The target is hydroxymyristoyl-ACP dehydratase from Guyparkeria.

Target sequence: MIDSPQPLAEWTPSPDMPVFRGHFPGNPLLPGAMLIDWAMSAYGDHLANTKAGGSGGADGVTAAPMAVRQARFPAPARPGIPLHLETQPARRGRTRLKVVATPAHGERHVVLDLLLEGQHTDPEATQ

Starting nanobody, numbered sequentially like the target: QVQLVESGGGLVQAGGSLRLSCAASGSISSFSLMGWYRQAPGKQREVVATSSRTGIIIYADSVKGRFTISRDNDKNTVDLQMNNLKPEDTADYYCRASYFEGGSNFPTYWGQGTQVTVSS

Co-folded model of the target and the binder:
Amino acid sequence: MIDSPQPLAEWTPSPDMPVFRGHFPGNPLLPGAMLIDWAMSAYGDHLANTKAGGSGGADGVTAAPMAVRQARFPAPARPGIPLHLETQPARRGRTRLKVVATPAHGERHVVLDLLLEGQHTDPEATQ
Amino acid sequence: QVQLVESGGGLVQAGGSLRLSCAASGSISSFSLMGWYRQAPGKQREVVATSSRTGIIIYADSVKGRFTISRDNDKNTVDLQMNNLKPEDTADYYCRASYFEGGSNFPTYWGQGTQVTVSS
């Protein structure tokens, strides 16, 4: 119970979403692309709300854009199960986002694991 | 009503560059995500690049370092600068925008597409 990551956002995908009519009958699953879309959107909103872009006065430089370096899907996500977005620092200044399913019955489990990396704005010296 | 209008497609020689642009109009003034997908003949539609409202970006591995997505939230536009184009970049390119406001659904809108052909 100690050191649980603090959730940044929550989403419970509606069983009525059209995607579940065909994906898959008798075993509805949320597509991995939708999980990534939600996580990117929710984390982006979180950063905006927490002043993650605090004005660059003397610094002059806003935080570099972040790109997804890696995405993994350890378990499927189902409609009606609440999803929590959680974040952890990672080495080299990267950020790990996890989407965790929290069923009323059963264990919490990770359905998406994203590794984000800041992008340098320096033009590459090429040709 | 939401309408996405793409421009900038065309025919280009390998090694060349193109810039795609997409402007959104209608009742939604701020999208959670805007981006570009593509579909080559006989293949599934795939993400090329997507940007959140605050600049969290995903690129397909095949375009990293060559393509750059940019958004202008004030103009409600998303652009894709495509450099060092290769014949395998030949596809229909579709603008996509998604609006997530904390509900149970995640509405997504698509443009009609613009053709990019890269000749060798």

All structures and binding outcomes here are predictions from modeled complexes, not measurements.

## Mutant 1: S32E

The S32E mutant's predicted affinity for the target decreases. Ser32, in the binder's CDR1, only grazes target Ser41, and with glutamate the complex cannot be modeled reliably. Repulsion from nearby target Asp45 is possible, but no dependable contacts confirm it.

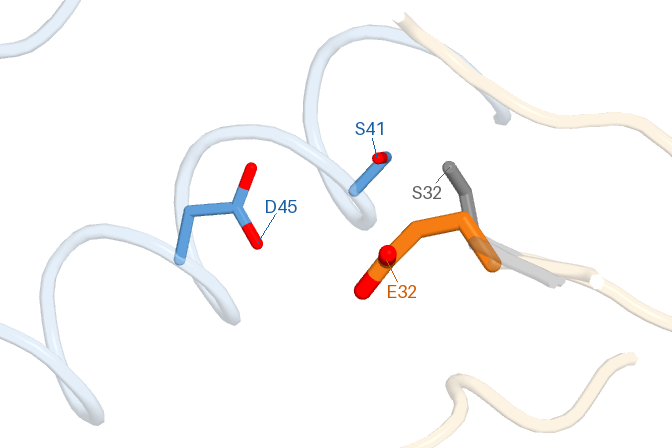
S32E beside target Ser41 and Asp45, with the old side chain gray, the new one orange and target residues blue. Each close-up shows one of several predicted models, with close polar atoms joined by dashes; the discussion ignores those that don't recur across predictions.

## Mutant 2: I56Y

The thing to know about I56Y is that it is predicted to weaken the interaction. Ile56, in the binder's CDR2, rests against target Met40, Tyr43 and Leu47. The mutant has no dependable binding orientation, perhaps because a long, rigid ring cannot fit this hydrophobic patch.

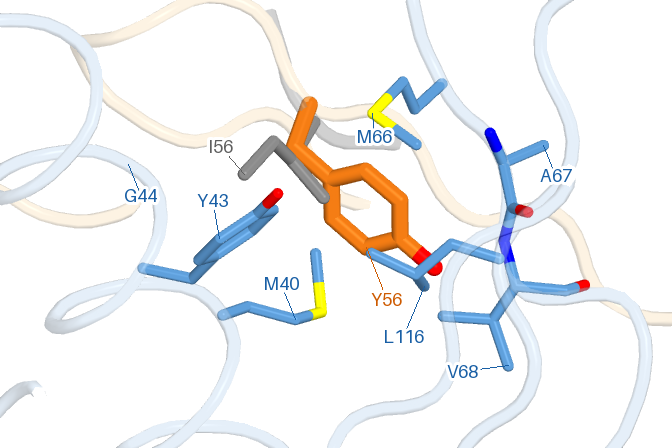
I56Y laid onto the parent's pose, near target Met40, Tyr43 and Met66.

## Mutant 3: R53N

With R53N, the binder's modeled hold on the target is looser. Arg53 in CDR2 forms a salt bridge with target Asp45, which the shorter, neutral asparagine cannot reproduce. That loss may matter here, although the mutant's placement is uncertain.

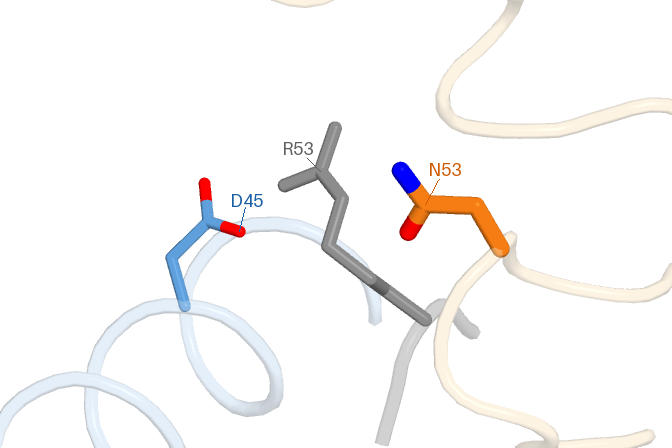
R53N with target Asp45.

## Mutant 4: I57N

In the I57N mutant, the predicted interaction is weakened. Ile57 in CDR2 hydrogen-bonds through its backbone to the backbones of target Met66 and Val68, and the mutant yields no trustworthy complex. Asparagine has the same backbone groups, but may be less inclined to the extended shape that strand pairing requires.

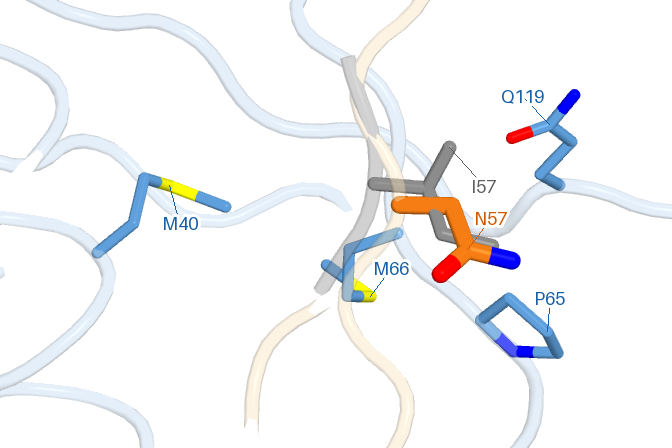
I57N near target Met40, Pro65 and Met66.

## Mutant 5: I57Y and I58P

When I57Y and I58P are applied, contact with the target is expected to weaken. In the parent sequence, binder Ile57 pairs with the target strand while Ile58 lies against target Met40 and Val68. The mutant cannot be placed with confidence. Proline often disrupts strands, but neither substitution is tested alone.

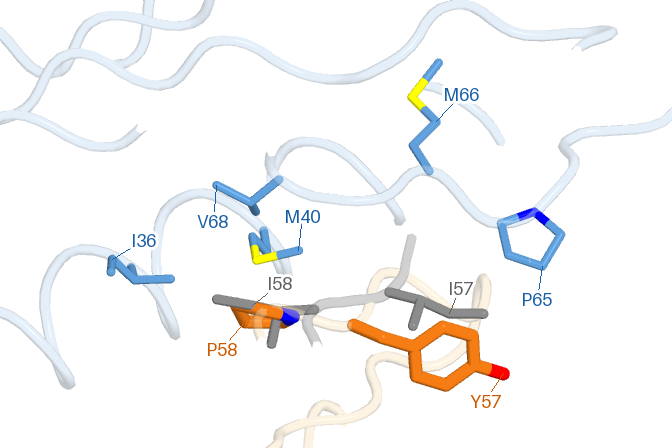
I57Y and I58P near target Met40, Met66 and Val68.

## Mutant 6: S104G

Relative to the parent sequence, S104G makes the predicted interaction neither stronger nor weaker. Ser104 in CDR3 hydrogen-bonds through its backbone to target Trp11 and Ser14. Glycine keeps these bonds and loses only the packing against Ser14, suggesting that the side chain contributes little. The substitution is not kept at this stage.

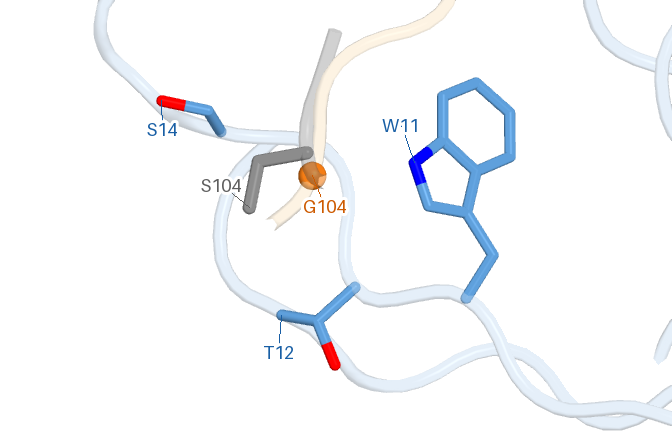
S104G with target Trp11, Thr12 and Ser14.

## Mutant 7: I58Y

The I58Y mutant's predicted affinity increases greatly. Tyrosine retains this CDR2 position's contacts with target Met40 and Val68 and also reaches Ile36, so its ring probably covers the hydrophobic surface between helix and strand more fully.

Elsewhere, binder Ser32 gains a hydrogen bond to target Asp45, and binder Ile56 trades target Leu47 for Met66. Binder Leu33 and Ser104 lose their packing against target Ser41 and Ser14, respectively. This mutant becomes the parent sequence.

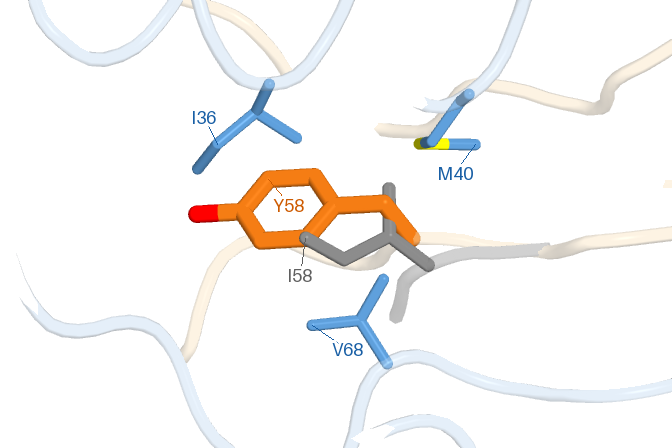
I58Y with target Ile36, Met40 and Val68.

## Mutant 8: I56V

The point about I56V is that it weakens the modeled interaction. Binder Ile56 now touches target Met40, Tyr43, Met66 and Leu116, whereas valine, a carbon shorter, misses Met66. New contacts from binder Thr54 to target Gly44 and binder Ile57 to target Ala67 do not compensate. Together with the tyrosine result, this suggests a site that needs a medium-sized side chain.

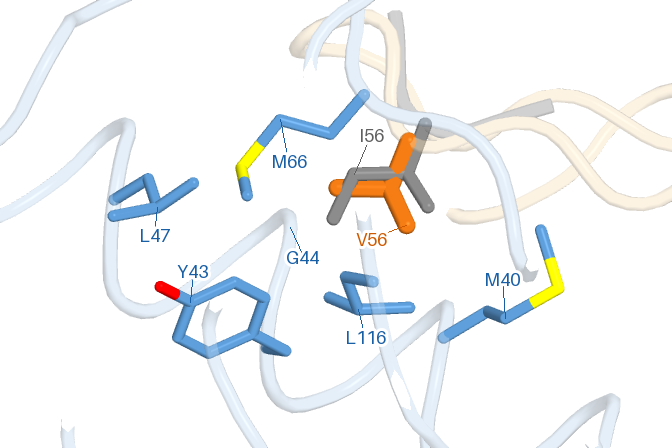
I56V among target Met40, Tyr43, Met66 and Leu116.

## Mutant 9: L33F

With L33F, the binder's predicted hold is much looser. Leu33 in CDR1 sits against Asp37 and Met40 on the target helix, and phenylalanine keeps only Asp37. Binder Val47 gains contact with target Ala33, but binder Ser32 and Thr54 lose their packing against target Ser41 and Leu47, respectively. The ring probably fits poorly and shifts the binder.

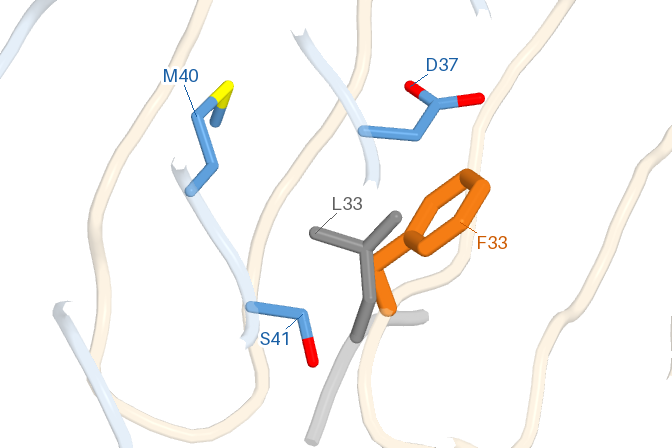
L33F with target Asp37, Met40 and Ser41.

## Mutant 10: S104W

In the S104W mutant, the computed interaction is weakened. In the current parent, binder Ser104 merely brushes target Trp11 and Thr12, and tryptophan does no more despite its bulk. Binder Thr54 also loses contact with target Leu47, but these small differences do not clearly explain the decline.

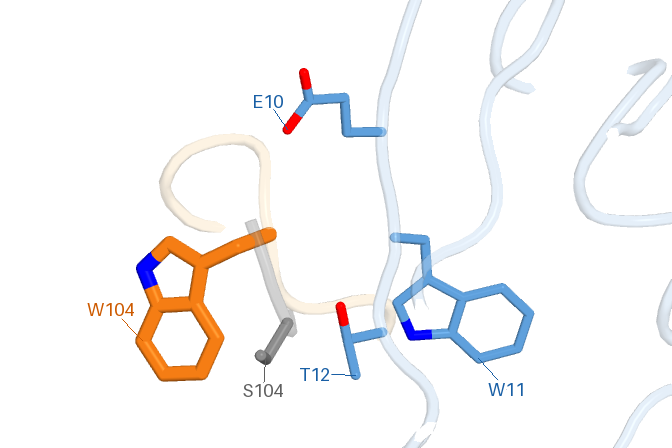
S104W near target Glu10, Trp11 and Thr12.

## Mutant 11: I57T

When I57T is applied, contact with the target is expected to strengthen. Binder Thr57 keeps the backbone bonds to target Met66 and Val68, while binder Gly55 loses its bond to Met66, so the contacts do not explain the gain. Threonine is β-branched like isoleucine and may preserve the strand shape while better tolerating water. I57T joins I58Y in the parent sequence.

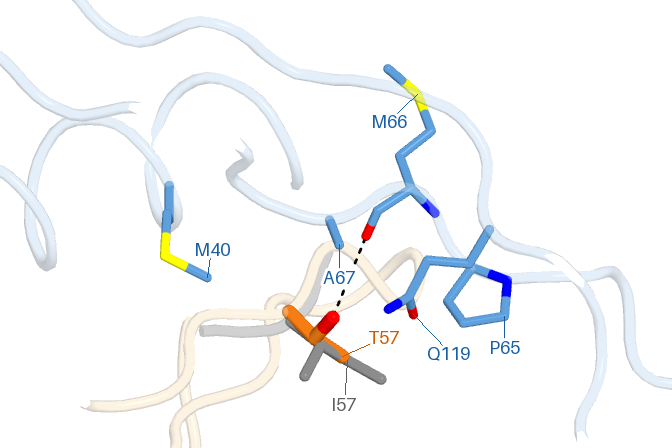
I57T near target Pro65, Met66 and Ala67.

## Mutant 12: T57N

Relative to the parent sequence, T57N makes the predicted interaction weaker. The backbone pairing with target Met66 and Val68 survives, and binder Gly55 regains its bond to Met66, though binder Gly103 loses one to target Thr12. Asparagine has now fared worse than both isoleucine and threonine, suggesting that β-branching matters more here than polarity alone.

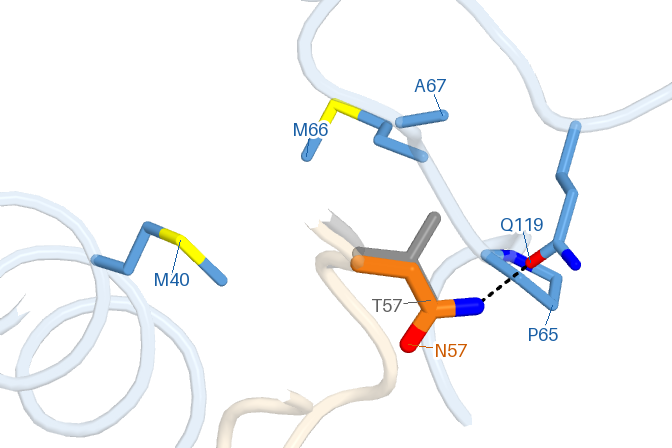
T57N near target Pro65, Met66 and Ala67.

## Mutant 13: T54N and I56L

The predicted affinity of the T54N and I56L double mutant is roughly maintained. In CDR2, Asn54 keeps threonine's contacts with target Gly44 and Leu47 but loses Ala48. Binder Leu56 keeps target Met40, Met66 and Leu116, exchanging Tyr43 for Ala67. Binder Lys64 gains a hydrogen bond to the backbone of target Arg69, while binder Gly103 loses its bond to target Thr12. The substitutions may each be neutral or may offset one another, and neither is kept.

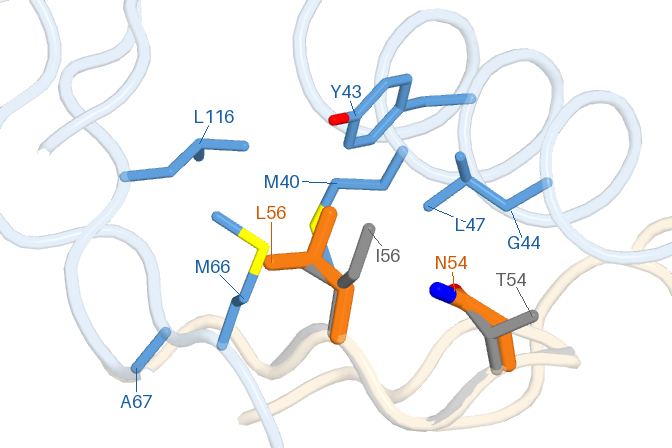
T54N and I56L near target Met40, Gly44, Leu47 and Met66.

## Mutant 14: L33W

The main thing about L33W is that it is predicted to weaken the interaction severely. Where binder Leu33 meets target Asp37 and Met40, tryptophan leaves no reliable binding arrangement. As with phenylalanine, the likely cause is too little room for a ring against the helix.

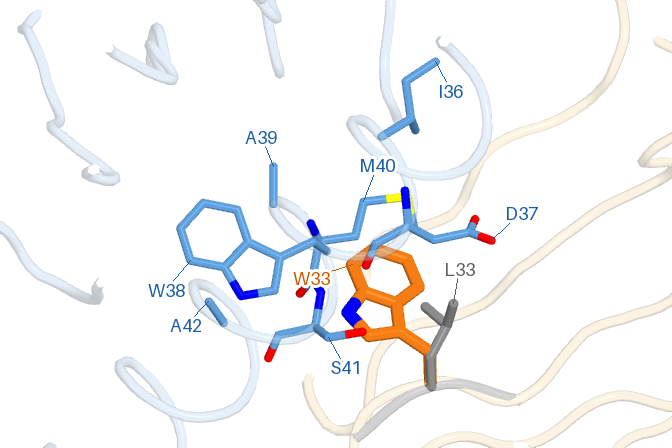
L33W laid onto the parent's pose, near target Asp37, Met40 and Ser41.

## Mutant 15: S32D and S104G

With S32D and S104G together, the binder's modeled hold is much tighter. Binder Gly104 restores backbone hydrogen bonds to target Trp11 and Ser14, perhaps because its flexibility lets CDR3 settle closer. Binder Asp32 gives up serine's contact with target Ser41 and hydrogen bond to Asp45, instead bringing a like charge near Asp45, which is normally unfavorable.

Binder Ser52 and Phe100 gain contacts with target Met40 and Ser41, respectively, and binder Lys64 bonds to the backbone of target Arg69. Binder Leu33 loses target Met40, binder Tyr37 loses its hydrogen bond to target Asp37, and binder Arg53 loses its salt bridge to target Asp45.

These mixed changes do not fully explain the gain. S104G alone was neutral in an earlier parent and S32D is untested alone, so neither can take the credit. Both enter the parent sequence.

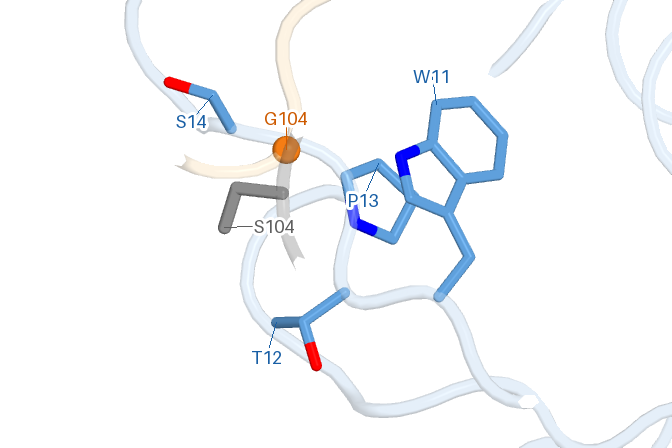
S104G with target Trp11, Thr12, Pro13 and Ser14.

## Mutant 16: G55V and G103V

In the mutant carrying G55V and G103V, the predicted interaction is greatly weakened. Binder Gly55 in CDR2 lightly touches target Met66, and Gly103 in CDR3 skims target Thr12 and Ser14. With valines, the complex is no longer dependably modeled. Either loop may need a backbone conformation that glycine adopts more easily.

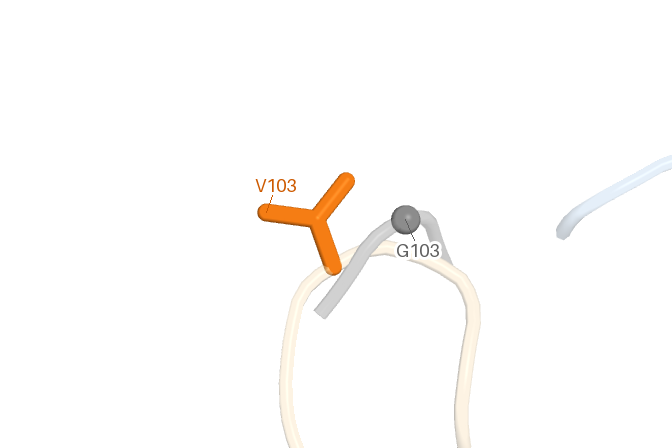
G103V laid onto the parent's pose, with no target residue close enough to draw.

## Mutant 17: S51N and G104D

When S51N and G104D are applied, contact with the target is expected to weaken sharply. In CDR2, Ser51 just reaches target Met40, while Asn51 makes no consistent contact. Binder Asp104 loses glycine's backbone bonds and only grazes target Trp11 and Thr12.

Binder Asp32 gains a bond to target Ser41, and binder Leu33 and Thr50 meet target Met40, but binder Ser52, Ile56 and Phe100 lose target Met40, Met66 and Ser41, respectively. Disrupted CDR3 bonding is a plausible cause, though S51N may share responsibility.

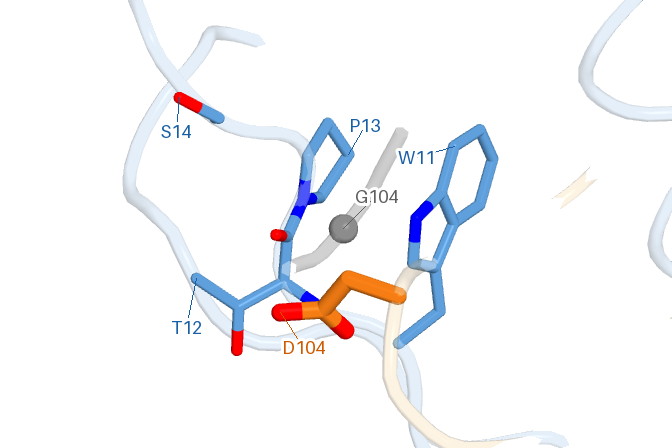
G104D with target Trp11, Thr12, Pro13 and Ser14.

## What the target favors

Mutant 15 is the best design, carrying S32D, I57T, I58Y and S104G. Its interface is modeled with confidence, and its predicted binding is far stronger than that of the starting nanobody.

Final sequence: QVQLVESGGGLVQAGGSLRLSCAASGSISSFDLMGWYRQAPGKQREVVATSSRTGITYYADSVKGRFTISRDNDKNTVDLQMNNLKPEDTADYYCRASYFEGGGNFPTYWGQGTQVTVSS

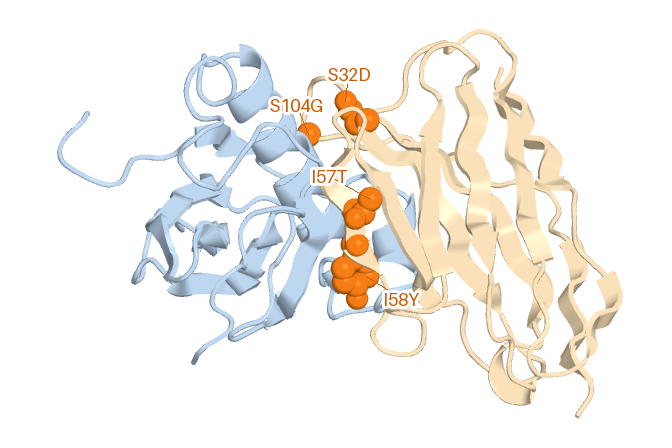
The final complex, with the target pale blue, the binder pale orange and substituted side chains as orange spheres.

The predictions favor a CDR2 that covers the hydrophobic surface around target Met40. Binder position 58 suits tyrosine, which spans target Ile36, Met40 and Val68. Position 56 favors a medium-sized aliphatic residue such as isoleucine over valine or tyrosine. Position 57 pairs with the target strand and does best with β-branched threonine, while asparagine is disfavored. At position 33, leucine fits against the target helix and aromatic rings should be avoided.

In CDR3, Arg96 forms a salt bridge with target Asp37, Phe100 lies against target Trp11, Trp38 and Ser41, and Phe106 meets target Met34 and Asp37, though substitutions at these positions are untested. The predictions favor a small residue at binder position 104, whose backbone can bond to target Trp11 and Ser14, and retaining the glycines at 55 and 103, which were tested only together.

Charge near target Asp45 is less settled. Binder Glu32 and Asn53 are each disfavored in the starting design, yet the best model carries Asp32 and lacks the Arg53 salt bridge. The predictions therefore support keeping Arg53, and support Asp32 only in combination with Gly104.